Researcher: How does a nanobody grip a surface where small greasy patches lie among charges of both signs? The target is a RusA family crossover junction endodeoxyribonuclease from the Bacillus cereus group.

Target: MVRHFVVPGRAQAKQRPRLYRGVAYTPQATKDYEAKMRNEYVEAYENEDPLQGDLTVTVRVYFNKKNHGDLDNYVKTLDGLNKVAWVDDKQIKEIHAFLVIDKTVEERMEITISPLQ

Starting nanobody: QVQLVESGGGLVQAGGSLRLSCAASRRKVVILEIAWFRQAPGKEREFVAKIEVALGTTTYGDSVKGRFTISRDKGKNTVYLQMDSLKPEDTAVYYCAADTNNDSSDDAKDYDYWGQGTQVTVSS

This is the structural model for those sequences.
């Protein structure tokens, strides 16, 4: 059972929580991108239960300029799918992640979720 | 954009039952949890119960555990609060609330969207 979806637009790297007057908060850009990702997934798989069992996730992040952030921080945005696409992040046993830089592409993130074989 | 509409409130005798409904509609926002809170006159809002929309996992406040049951219609954006063995102390305005940012807790400040509330009055 393989699920595939696309998050259109320039990916937002997951930012660490920041401190403001001693109070930790998650930057809005991080919250907004994770919410966008959830919306795209649900549009594709609205009536599907969260995936059970061990999973492999493939992530392709497309940029049309070399001014992107670090790949691992884009991968961390998958946290936004916890309790939506899968039951628990601990189900993810493999991640295959790629940065694709090509001046002719539309910037996007492509996500494929597969059973661990 | 999330809209929440409560219904099912009313007047009931102590020991009686009521079932509240929270009808949710959304556009481009995923609802992760729905919770019920209540507020009696002169008091702070109190957590009553919550349900994780996708998983169905439920959590209850200590004052209602064993008497109230939260549930959802799997095929619909509707959450129910079955209230049994009602006491006068359960008299309050009951609100449903939605978490859309994976911040959920039993603290009202972690919920992004709120309904207008429905009155429950339990007579002795």
């Amino acid at each position: 059972m393989v699920r595939h979806f696309v998050v259109p637009g320039r990916a937002q790297a997951k930012q660490r929580p920041r401190l403001y007057r001693g109070v930790a908060y998650t930057p809005q850009a991080t919250k907004d991108y994770e919410a966008k990702m959830r919306n795209e997934y649900v549009e594709a798989y609205e009536n599907e239960d969260p995936l059970q069992g061990d999973l492999t996730v493939t992530v392709r992040v497309y940029f049309n300029k070399k001014n992107h952030g670090d790949l691992d921080n884009y991968v961390k945005t998958l946290d936004g799918l916890n309790k939506v696409a899968w039951v628990d992040d601990k189900q993810i046993k493999e991640i295959h992640a790629f940065l694709v830089i090509d001046k002719t592409v539309e910037e996007r993130m492509e996500i494929t979720i597969s059973p661990l074989q | 954009q999330v809209q929440l509409v409560e219904s099912g409130g009313g007047l009931v005798q102590a020991g009686g039952s009521l079932r509240l409904s929270c009808a949710a509609s959304r556009r481009k926002v995923v609802i992760l949890e729905i919770a019920w809170f209540r507020q009696a006159p002169g008091k702070e809002r109190e957590f009553v119960a919550k349900i994780e929309v996708a998983l169905g996992t439920t959590t209850y406040g200590d004052s209602v555990k064993g008497r109230f049951t939260i549930s959802r219609d799997k095929g619909k954006n509707t959450v129910y609060l079955q209230m049994d063995s009602l006491k006068p102390e359960d008299t309050a305005v009951y609100y449903c609330a939605a978490d859309t940012n994976n911040d959920s807790s039993d603290d009202a400040k972690d919920y992004d969207y709120w309904g207008q509330g429905t009155q429950v009055t339990v007579s002795s």

Modeller: It has to cover nonpolar atoms without stranding charges away from water. Every structure and binding effect here is predicted, not measured. Numbering is sequential rather than by an antibody scheme. Swaps are always in the binder, and each candidate derives from the parent, the best design so far.

Researcher: E52 in CDR2 and D103 in CDR3 form salt bridges with target K83 and K31, respectively. Is binding enhanced by E52S/D103R?

Modeller: No, predicted binding is essentially unaltered, so the parent stays. S52 has no lasting contact, and R103 puts positive charge beside target K31. The two bridges may contribute little net benefit.

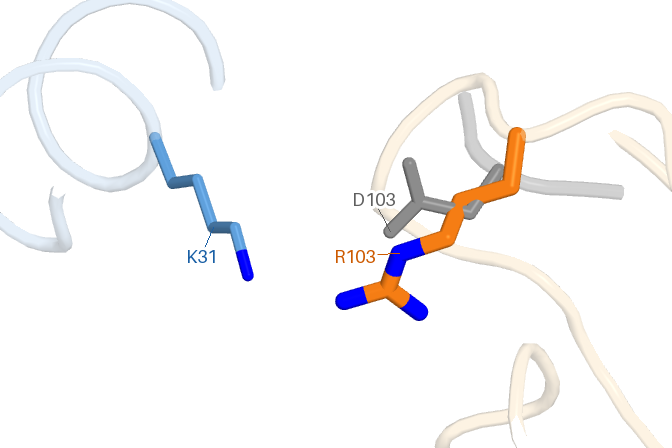
D103R beside target K31, with the old side chain gray, the new orange and the target blue. Throughout, dashed lines are the polar contacts of just the one model drawn; the description keeps to bonds found in a majority of the models.

Researcher: R26 grazes target N39 and V42, L55 rests against target P50, K83 and V87, and D103 pairs with target K31. Does R26Y/L55E/D103E bring stronger binding?

Modeller: No, modelled binding weakens, and no reliable pose emerges. Glutamate may suit leucine's largely nonpolar patch poorly, though its effect isn't isolated.

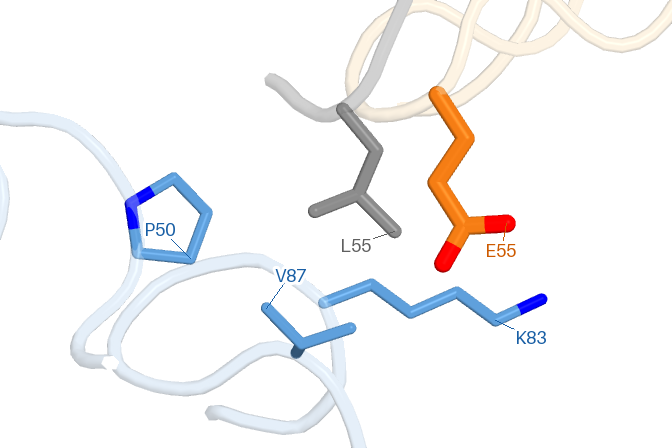
L55E with target P50, K83 and V87.

Researcher: R26Y/L32E/L55I changes two of those positions plus L32, which lies against target R38. Does it make a weaker binder?

Modeller: Yes, weaker in the prediction. The nanobody cannot be placed with confidence, so contacts offer no explanation.

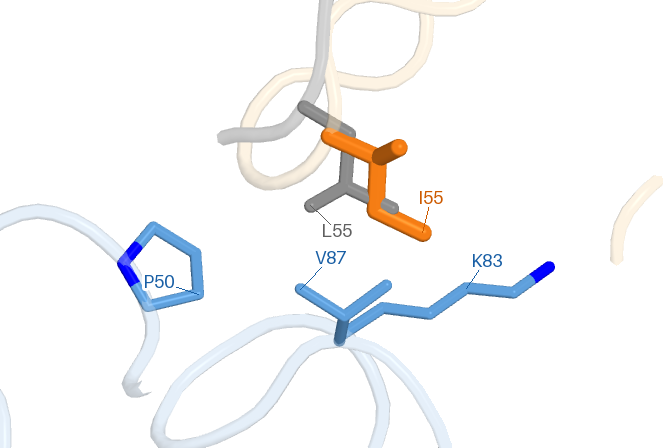
L55I overlaid on the parent's pose, with target P50, K83 and V87.

Researcher: A54 in CDR2 touches target P50. Is binding enhanced by A54R?

Modeller: Yes, predicted binding is enhanced, and this becomes the parent. R54 hydrogen-bonds to the backbone of target E48 and V84 and leans on V84. Arginine's length and multiple donors probably let it engage carbonyls beyond alanine's reach.

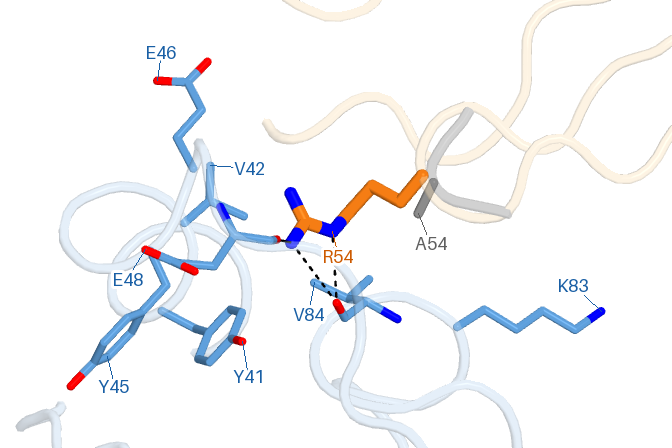
A54R among target residues including E46, E48 and V84.

Researcher: K28H/R54S/L55I replaces that arginine, the neighboring leucine, and K28, which brushes target N39. Does stronger binding result?

Modeller: No, computed binding weakens. H28 still brushes N39, S54 only skims target P50 and K83, and I55 loses target V87. Losing arginine's hydrogen bonds is a likely contributor.

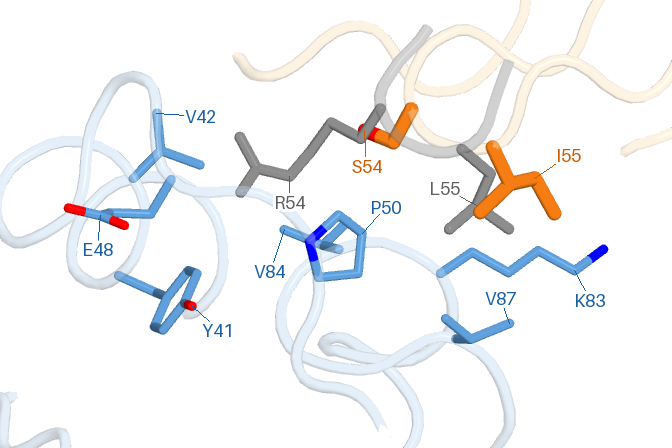
R54S/L55I near target E48, P50, K83, V84 and V87.

Researcher: In this parent, R26 pairs with target E46, K28 grazes target N39, and R54 holds the target backbone. Does R26W/K28Y/R54K make a weaker binder?

Modeller: Yes, it is predicted to be far weaker, with no dependable pose. Tryptophan cannot keep the salt bridge, and lysine may not reproduce arginine's spread of hydrogen bonds.

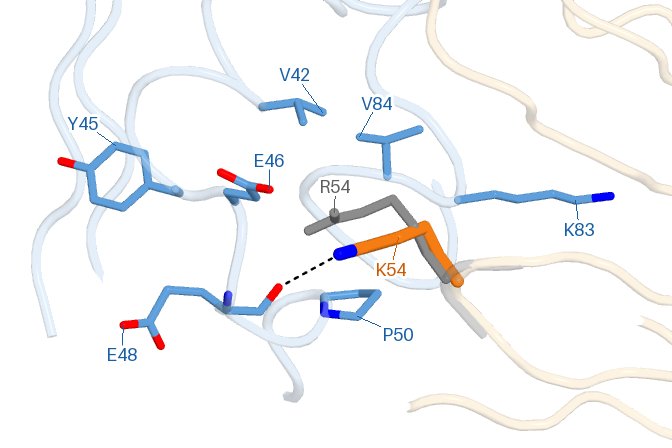
R54K near target E46, E48 and V84.

Researcher: S104 in CDR3 has no persistent target contact. Is binding enhanced by S104D?

Modeller: No, modelled binding is essentially unaltered, and the swap is dropped. D104 gains a salt bridge to target K83, whose benefit may be offset by the cost of shedding water.

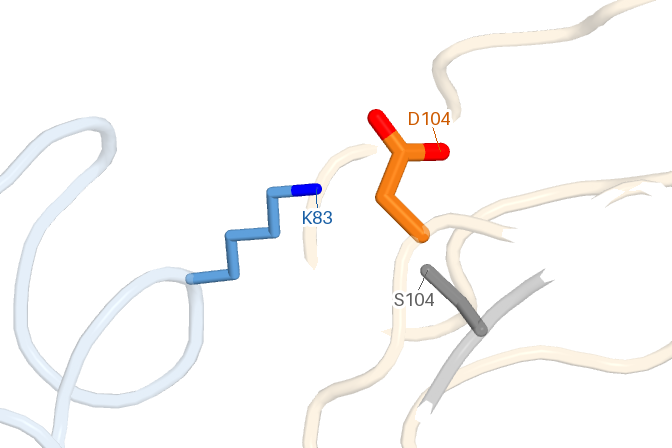
S104D beside target K83.

Researcher: V30 in CDR1 sits against target R38 and V42, while R26 pairs with target E46. Does R26Y/V30L bring stronger binding?

Modeller: No, predicted binding weakens greatly, and the pose is unresolved. Leucine may crowd the target helix, the lost charge may matter, or both.

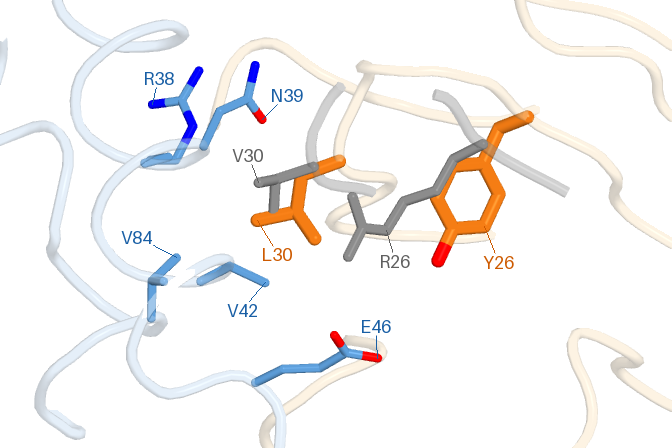
R26Y/V30L with target R38, N39, V42 and E46.

Researcher: L55 covers target P50, K83 and V87. Does L55W alone make a weaker binder?

Modeller: Yes, far weaker by prediction, without a trustworthy pose. The indole ring is probably too bulky for this spot.

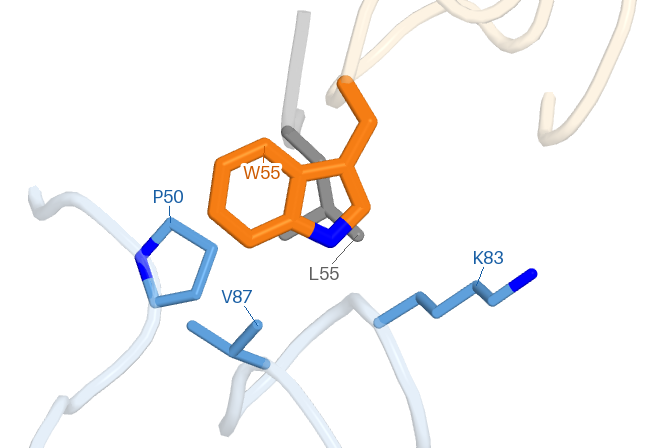
L55W with target P50, K83 and V87.

Researcher: T100 in CDR3 hydrogen-bonds through its backbone to target R38. Is binding enhanced by T100G?

Modeller: No, computed binding is diminished. The bond survives, so contacts don't explain this. Glycine may leave the loop too flexible.

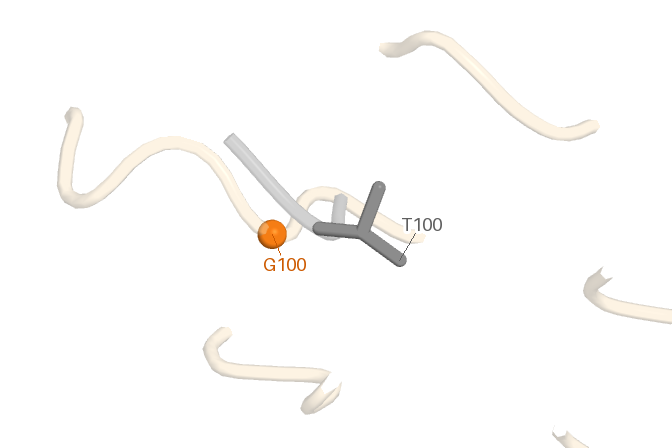
T100G in close-up.

Researcher: R26Y/L32K/L55P alters the partners of target E46, R38 and the patch around P50, respectively. Does it bind more strongly than the parent?

Modeller: No, predicted binding drops sharply, and no pose is credible. Lysine could repel R38 and proline could distort CDR2, on top of removing the charge that pairs with E46.

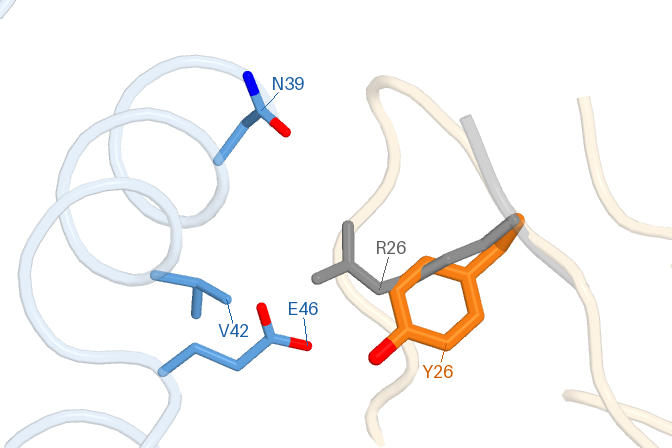
R26Y overlaid on the parent's pose, with target N39, V42 and E46.

Researcher: L32 contacts target R38, while E52 lies along target K83 and pairs with its charge. Does L32V/E52A make a weaker binder?

Modeller: No, a stronger one in the model, and it becomes the parent. V32 meets K83, A52 has no lasting contact, and binder E33 takes over the salt bridge. The backbones of binder K28 and V30 gain hydrogen bonds to target N39. Together, the smaller side chains may let CDR1 settle closer.

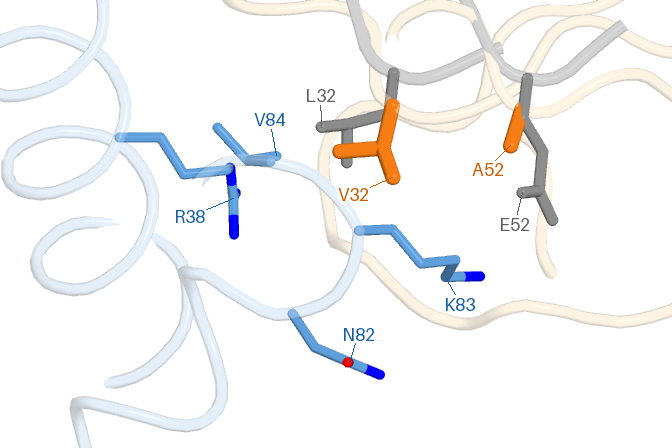
L32V/E52A with target R38, N82, K83 and V84.

Researcher: N102 in CDR3 hydrogen-bonds to the backbone of target D79, G80 and N82. Is binding enhanced by N102H?

Modeller: No, predicted binding is diminished. H102 touches N82 and keeps only that bond, and both CDR1 bonds to target N39 disappear. Asparagine's compact amide seems to fit this helix end better than a ring does.

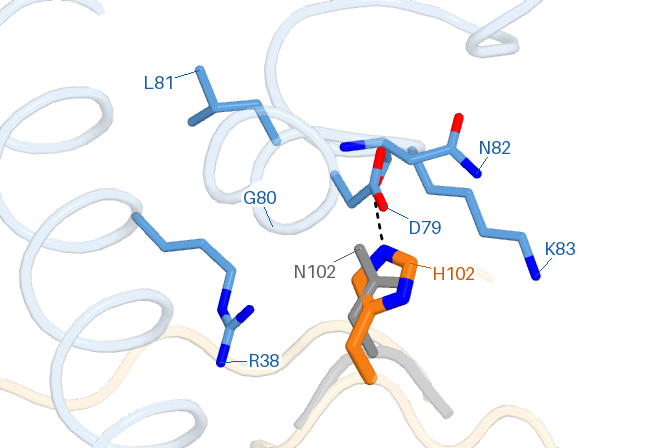
N102H near target D79, G80 and N82.

Researcher: E33 pairs with target K83, L55 covers target P50, K83 and V87, and T100 bonds to target R38. Does E33D/L55A/T100V bring stronger binding?

Modeller: Yes, stronger binding is predicted, and all three swaps carry forward. D33 keeps the bridge, A55 gives up only P50, and V100 keeps the backbone bond. Binder V32 gains R38 and binder A52 meets K83, although binder K50 now nears K83's like charge and V30 loses its bond to target N39. Shorter side chains may allow a snugger fit, but no single swap can be credited.

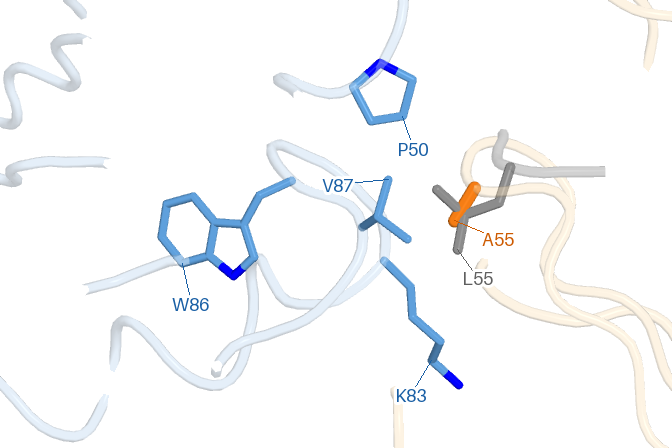
L55A with target P50, K83, W86 and V87.

Researcher: V32 now nestles among target R38, K83 and V84, and N101 touches target K31. Does V32Y/N101W make a weaker binder?

Modeller: Yes, modelled binding is far weaker, with no reliable placement. One or both rings probably overfill the available space.

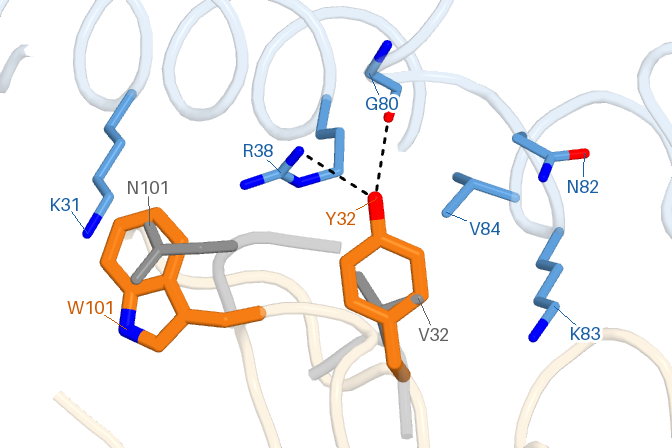
V32Y/N101W near target K31, R38, K83 and V84.

Researcher: K28 bonds through its backbone to target N39, and D107 has no regular target partner. Is binding enhanced by K28G/D107S?

Modeller: No, it is predicted to be essentially unaltered, so the parent stands. G28 keeps the bond, suggesting that lysine's side chain is dispensable, while binder N102 loses a hydrogen bond to target K83.

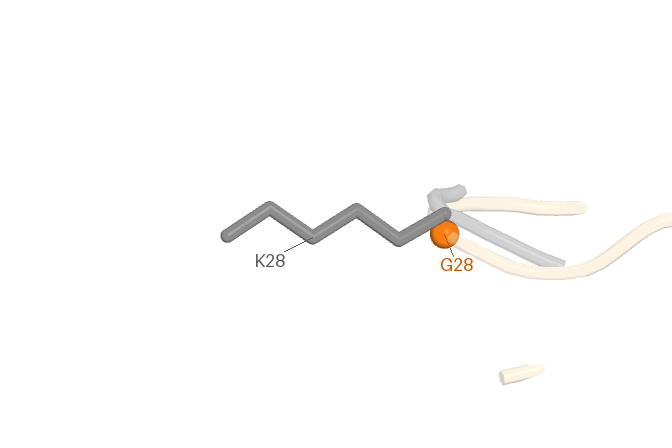
K28G in close-up.

Researcher: S104 now grazes target K83, and S105 makes no stable contact. Does S104D/S105G bring stronger binding?

Modeller: No, computed binding matches the parent, which is retained. D104 again pairs with K83, but binder N102 loses bonds to target G80 and K83. The gain and losses may cancel.

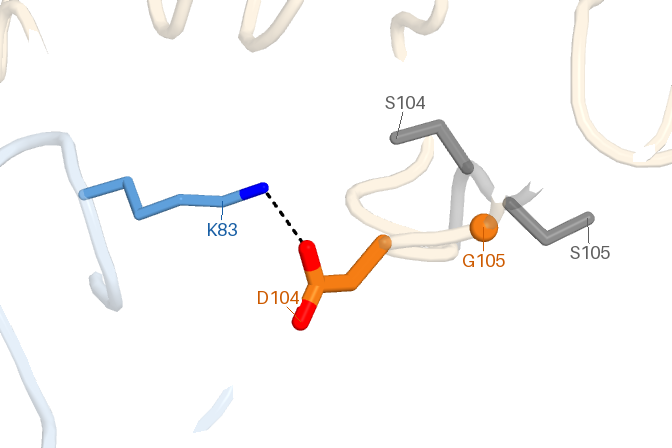
S104D/S105G beside target K83.

Researcher: K28 bonds to target N39, and V30 rests on target R38, N39 and V42. Does K28D/V30A make a weaker binder?

Modeller: Yes, weaker in the prediction. D28 merely brushes N39, and A30 keeps only R38 and V42. Binder R26 and D103 gain salt bridges to target E43 and K31, and binder V29 gains a backbone bond to N39. These apparently cannot make up for the reduced fit against the helix.

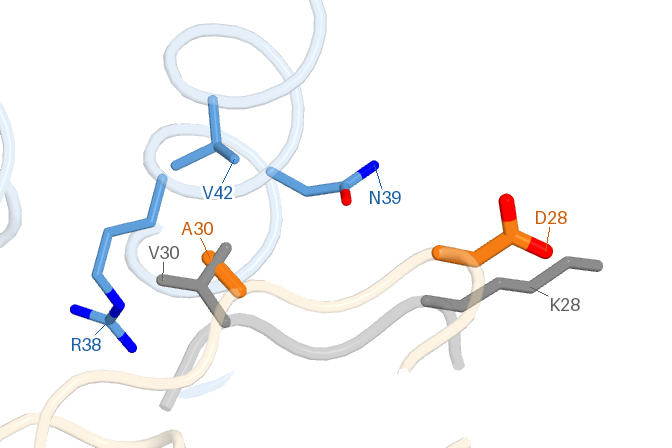
K28D/V30A with target R38, N39 and V42.

Researcher: Which design comes out best overall?

Modeller: The one carrying L32V/E33D/E52A/A54R/L55A/T100V. It is predicted to bind far better than the start, with a confidently modelled interface.

Final nanobody: QVQLVESGGGLVQAGGSLRLSCAASRRKVVIVDIAWFRQAPGKEREFVAKIAVRAGTTTYGDSVKGRFTISRDKGKNTVYLQMDSLKPEDTAVYYCAADVNNDSSDDAKDYDYWGQGTQVTVSS

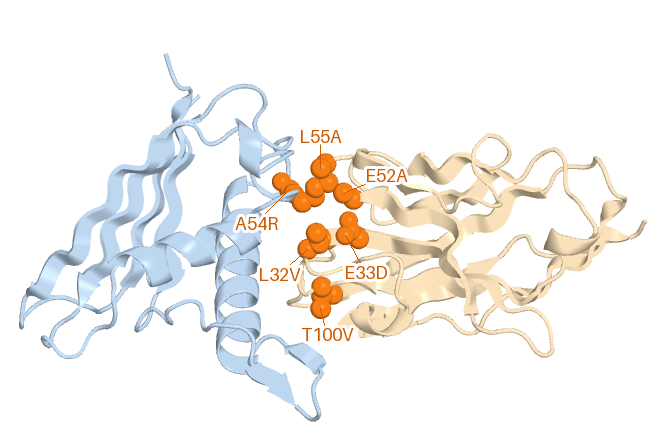
The final complex, with the target pale blue, the binder pale orange and changed side chains as orange spheres.

Researcher: What does this target want from a binder?

Modeller: The predictions favor side chains that hydrogen-bond to its backbone. Arginine at binder position 54 reaches target E46, E48 and V84, and asparagine at 102 reaches target D79, G80 and N82. Single swaps support both.

They also favor compact nonpolar residues: valines at 30 and 32 around target R38, and alanines at 52 and 55 against target K83, whose charge binder D33 meets. That evidence comes from combined swaps. Position 100 bonds through its backbone, with threonine or valine preferred over glycine. Binder K28 bonds to target N39 and N101 touches target K31, while binder R26 and framework K74 pair with target E46 and D49.

The predictions disfavor tryptophan at 55, histidine at 102, and large rings at 32 and 101 together. Every candidate with an aromatic at 26 fares worse, though none isolates that swap. An extra salt bridge from 104 brings no clear predicted gain, so close fit and backbone hydrogen bonds appear to matter more here than added charge pairs.